Target, the bacterial ATP-dependent dethiobiotin synthetase BioD: MKEFKKYAVTGIGTDVGKTVVSAILSEALEAHYWKPVQAGDLNFSDTKKVQKYCSNKVRVMQERYALTEPMSPHAAAEIDGINIALSDFKIPEVEANLIVEGAGGLMVPFNAKAETYLDLFKHLNLPTIIVSRHYLGSINHTMMTIELMQREGIEIAGIIYVGDEHKTTEDIIAKKYGLPVIYRVPLAKEITPNFIQEQAQIIKEKL

Starting nanobody: DVQLQASGGGSVQAGGSLRLSCVASQNIFGTSGVGWYRQVPGSQRERVALIFRKVILSAGSVEGRFTISRDNAKNSIYLQMNNLKPEDSAVYYCRAAGSRIYWGQGTQVTVSS

Predicted complex (target, then binder):
């Protein structure tokens, strides 16, 4: 029986390209894709983006929670009258590779108890990929993400960078942590199925 | 099952006022997540004014012009819309949260210049 690869994906912040990276990873691994919580944008959710961009080899799974407001999940859940419990999140039992997309950061709360995606990732217990885009302050955000994951015992599978190479940034992070750099996803003017498939073909050899 | 009935839409000239009403078949408006959204064809529904805990979350484009209120005794919420602009033209939907999200059928607001 083939052993399946299952990864969680987290960003160092919002708008770092986590969904595009998740689509590329899902295509490369011919994976099931699962975003446990969607907050807002339900007509064109991250799940629908992955479904649109990926080939029919990728199977999208239904979100455990789809919340109407584009806010932090804890507030969106309260507005919708929904209690999100950590125990509601179960890794789908699938005979396939799996990509689980998190929120824009580890310390994003999803319920009134202030449980966060850090708690969710510890609960899911998957090796986790960090998505980092270069911007002013991204070194700090990347290092804080790494430090928190290491301190809490979350297995870091590696880092995927988004955007042009920034050698001084990438070198200092590599020097400090020695984590694998899995891939760098170039910025694209338009995200298309062809772009996703081309990047997936390249990254497949590195997984 | 909860039914929400929105009314009070219509056509007005820019600078005018309208008052929208939404009546629920049950007492559902006493919670958080109660308010008004609007939708222009081809776009997502967007928040206009929403009661969340003790505060009102309003779209920046309507701040100071639109006022949400509720009357739990009448199972009703209202949207007072003043100084209307052509960009306020949309279908307005009332919303409540309970066992699930409930939406009204919508009421058209058209603002001519």

The site on BioD comprises helix residues A75, E78, I79 and D80 and loop residues E69, M71 and G81. Numbering runs sequentially along each chain and follows no antibody scheme. All structures and outcomes come from computation, and none was measured experimentally. The starting nanobody, the first running best, cannot be placed reliably on the target.

L50R/R53H, both in CDR2, is a poorer predicted binder than the start. Neither design has a dependable pose, so contacts cannot explain the difference.

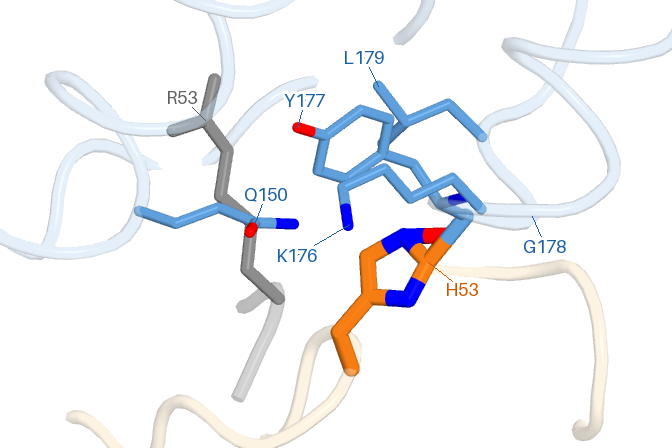
R53H, with the old binder laid onto the new pose, shows the old side chain in gray, the new in orange and target Q150, K176, Y177, G178 and L179 in blue. The close-ups each come from a single predicted structure, whose polar contacts are dashed; only those that persist from model to model count as bonds in the text.

With A97V in CDR3, the modelled interface improves. The nanobody now takes a defined pose in which V97 rests against target D80, suggesting that the larger, branched side chain supplies packing that alanine cannot. This variant becomes the running best.

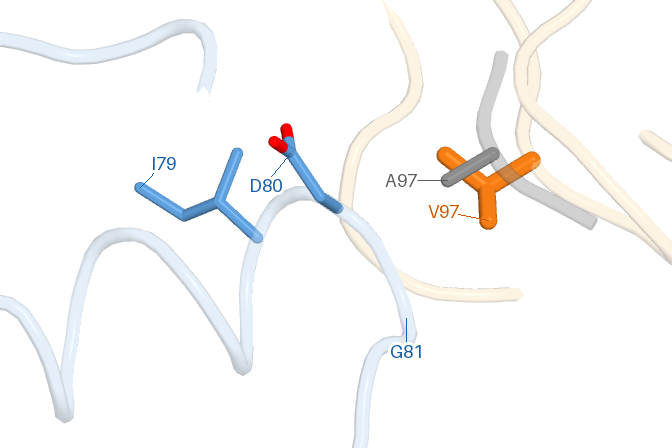
A97V is shown with target I79, D80 and G81.

G33D/L57I/R95K sends computed binding sharply down. In the running best, binder G33 and L57 graze target I79, and binder R95 forms a salt bridge with target D80. The variant has no reliable pose. An aspartate may be unwelcome beside this acidic helix, but the three effects cannot be separated.

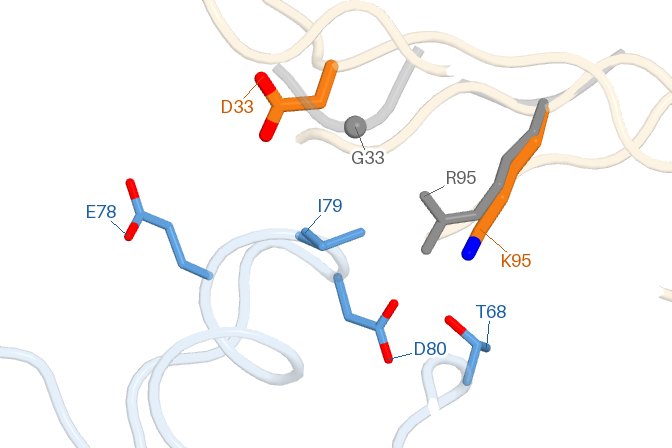
R95K and G33D are laid onto the earlier pose beside target T68, E78, I79 and D80.

R95Y alone is predicted to weaken binding greatly. Tyrosine cannot reproduce the salt bridge to target D80, and the pose becomes uncertain. This CDR3 position probably suits a long, positively charged side chain.

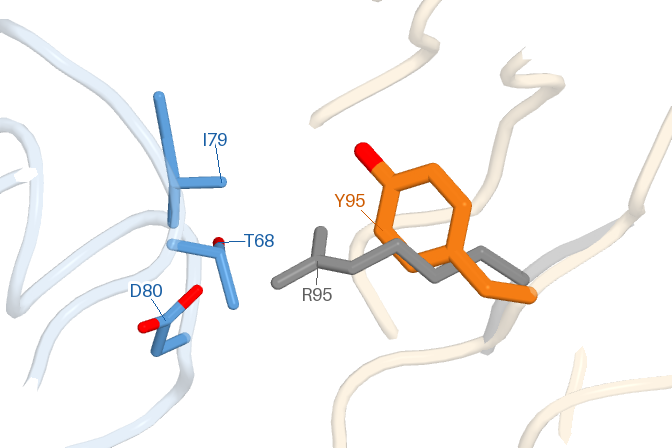
R95Y is laid onto the earlier pose near target T68, I79 and D80.

For G33V/F52Y/R95K, predicted affinity rises. In CDR1, V33 packs against target E78 and I79, where glycine only brushed I79. In CDR2, Y52 keeps the phenylalanine's packing on target E78 and I79, extends it to M71 and A75, and adds a hydrogen bond to E78. At binder position 95, the salt bridge with target D80 gives way to a hydrogen bond to the backbone of I79.

The pose also shifts: binder I101 gains contact with target G81, while binder Y37 and Q44 leave target E69 and D41, respectively. Fuller coverage of the helix plausibly outweighs these losses, though no single edit can take the credit. All three join A97V in the running best.

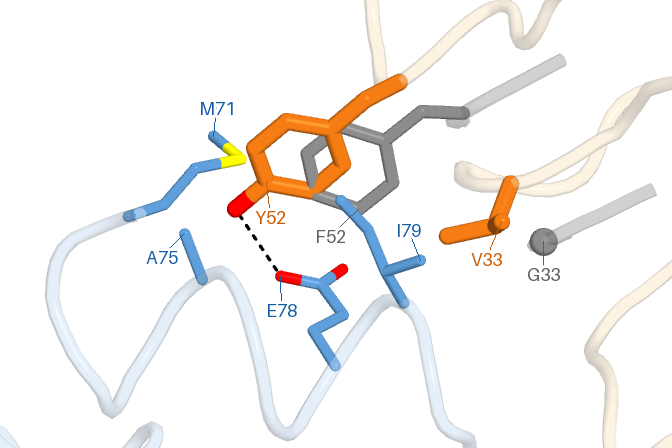
F52Y and G33V are shown with target M71, A75, E78 and I79.

L57I/V97Y is a much poorer predicted binder. Before the edits, binder L57 lies against target M71, and binder V97 lightly touches target E78, I79 and G81. Afterwards, no trustworthy placement emerges. Tyrosine may crowd the helix, or isoleucine's branch near the backbone may spoil the fit against M71.

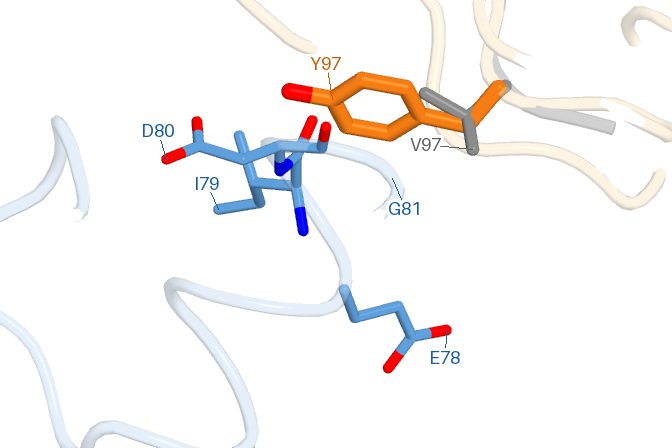
V97Y is overlaid on the earlier pose with target E78, I79, D80 and G81.

With Y52H, the modelled interface deteriorates severely. The defined pose disappears along with the tyrosine that spans target M71, A75, E78 and I79. Histidine is aromatic and can form hydrogen bonds, but its smaller, more polar ring probably cannot cover the same surface.

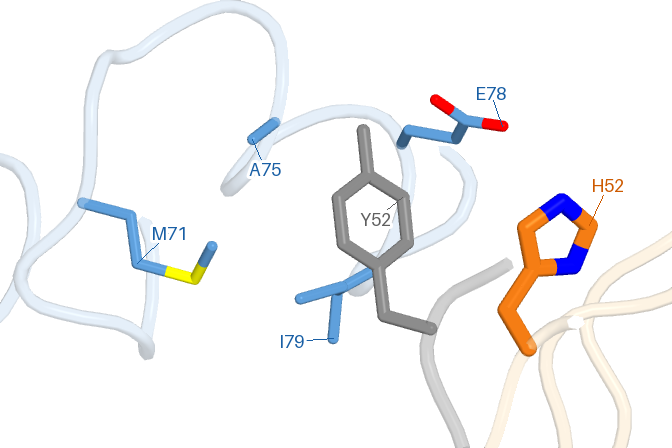
Y52H is overlaid on the earlier pose with target M71, A75, E78 and I79.

Predicted affinity falls steeply for S32F/L57E. The running best has a hydrogen bond from binder S32 to target E78 and packing between binder L57 and target M71, whereas the variant cannot be placed with confidence. Either mismatch could be responsible: a bulky hydrophobic ring at a polar contact, or a charge at a nonpolar one.

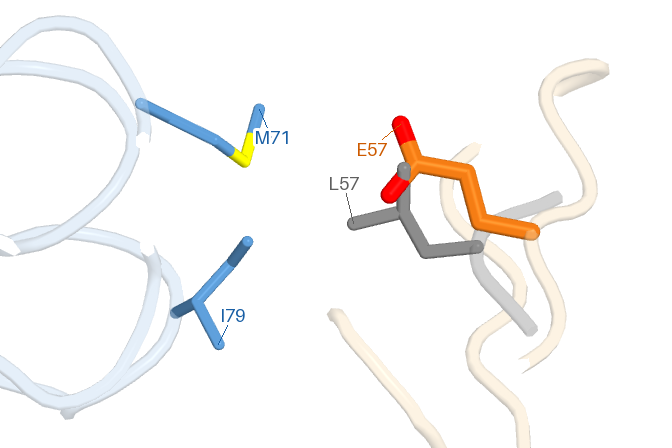
L57E is laid onto the earlier pose beside target M71 and I79.

Y52Q/L57E/V97S is predicted to weaken binding by a wide margin. Three binder side chains that together touch the target from M71 to G81 all become more polar, and the pose is unresolved. Lost hydrophobic packing is a likely cause, with each edit's share unknown.

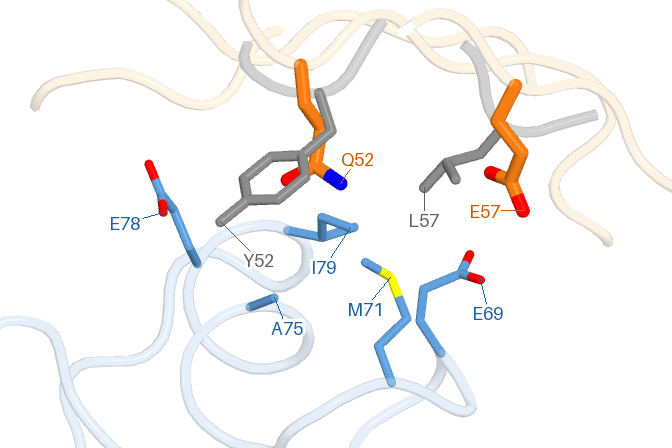
Y52Q and L57E are laid onto the earlier pose with target E69, M71, A75, E78 and I79.

Under Y52F/L57I/V97A, computed binding goes far down, and no settled pose remains. Binder position 52 loses the hydroxyl that presumably bonds to target E78, position 57 changes shape beside target M71, and position 97 reverts to the starting alanine. Phenylalanine supports a pose in an earlier running best, so the hydroxyl may be only part of the explanation.

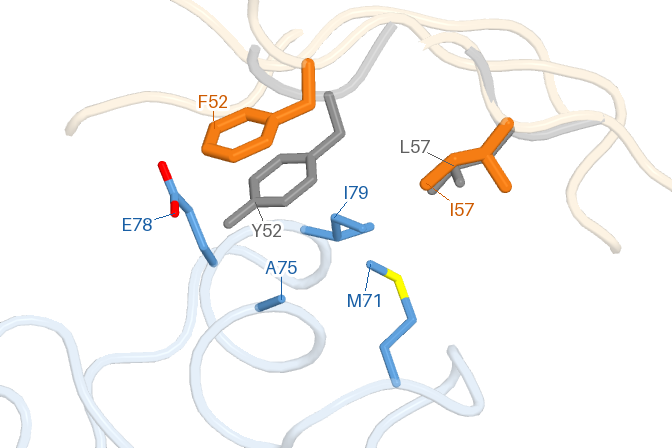
Y52F and L57I are overlaid on the earlier pose near target M71, A75, E78 and I79.

K95N makes a far poorer predicted binder. Lysine donates a hydrogen bond to the backbone of target I79, and with asparagine the nanobody has no clear placement. Asparagine is also a donor, so the missing property is probably reach, positive charge or both.

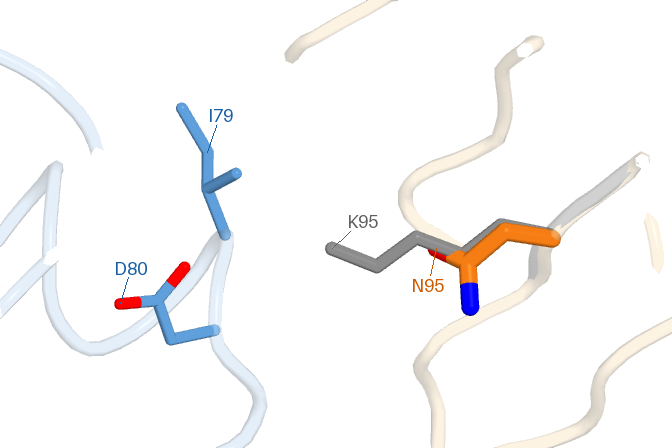
K95N is laid onto the earlier pose beside target I79 and D80.

With Y52K, predicted affinity falls heavily. Lysine could in principle pair with target E78, yet no credible pose results. A flexible charged chain appears to be no substitute for a ring that also packs against target M71, A75 and I79.

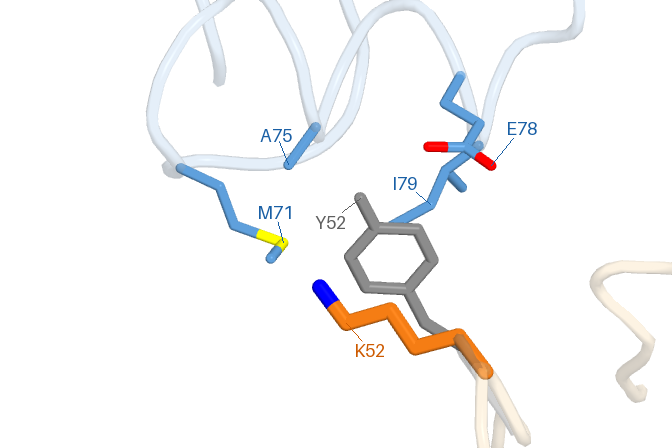
Y52K is overlaid on the earlier pose with target M71, A75, E78 and I79.

The modelled interface deteriorates greatly with S32N/R53Q/L57A. In the running best, target E78 takes a hydrogen bond from binder S32 and a salt bridge from binder R53, while binder L57 meets target M71. The variant's pose is unreliable. Glutamine removes the charge and alanine most of the packing surface, and either loss might account for the result.

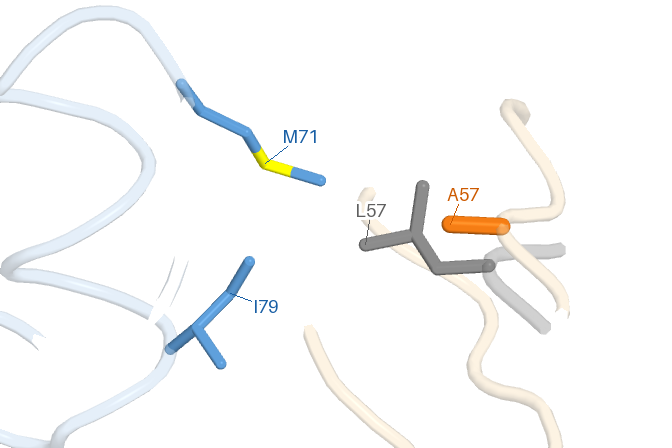
L57A is shown with target M71 and I79.

S32N/I101V is predicted to strengthen binding. Binder N32 keeps serine's hydrogen bond to target E78, which suggests that the previous variant suffers mainly from its other edits. In CDR3, V101 only skims target D80 and G81, against which isoleucine packed. These contacts do not explain the gain, and neither edit is tested alone. Both enter the running best.

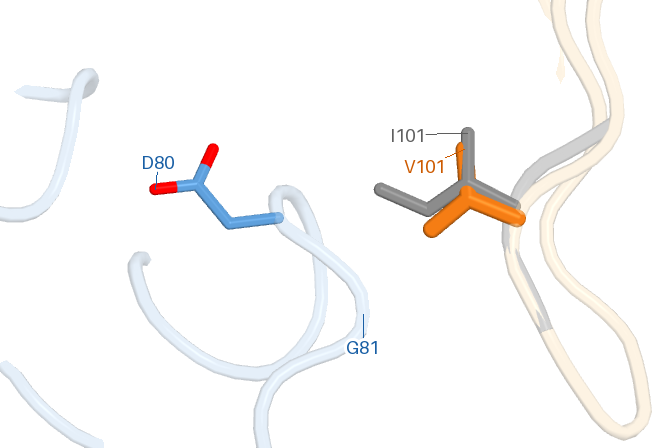
I101V is shown with target D80 and G81.

V33A/Y52H/R53K drives computed binding steeply down. The edits alter three binder residues that meet target E78, including the packing of V33 and the salt bridge of R53, and the pose is no longer defined. Y52H is damaging alone and may suffice here, so little can be concluded about the other two.

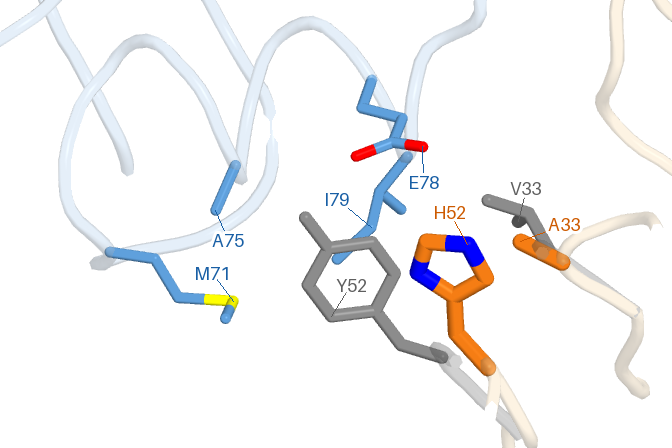
Y52H and V33A are laid onto the earlier pose near target M71, A75, E78 and I79.

The overall best carries S32N/G33V/F52Y/R95K/A97V/I101V. It is a far better predicted binder than the start, although its interface is modelled with only moderate confidence.

Its sequence: DVQLQASGGGSVQAGGSLRLSCVASQNIFGTNVVGWYRQVPGSQRERVALIYRKVILSAGSVEGRFTISRDNAKNSIYLQMNNLKPEDSAVYYCKAVGSRVYWGQGTQVTVSS

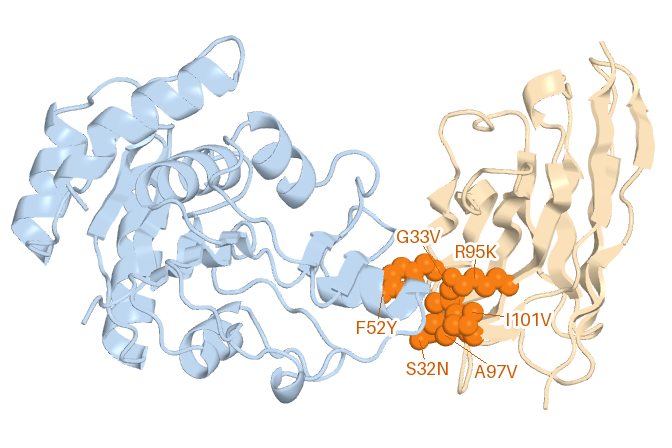
The whole final complex shows the target in pale blue and the binder in pale orange, with side chains that differ from the start as orange spheres.

The predictions favor a binder that surrounds target E78 and I79 with nonpolar packing while giving E78 polar partners. Tyrosine at binder position 52 does both, alongside valine at 33 and leucine at 50 for packing, a small hydrogen-bonding residue at 32 and arginine at 53 for the salt bridge. Binder position 95 appears to need a long, positive side chain, and 97 does better with valine than alanine. On the target's loop, M71 is met by binder L57, and E69 forms a salt bridge with framework R47, which no variant tests.

The clearest things to avoid are histidine or lysine at binder position 52 and tyrosine or asparagine at 95. Acidic residues at 33 or 57, large rings at 32 or 97, and every tested replacement of L57 also accompany much poorer predicted binding, but only in combination with other edits, so those cautions are less certain.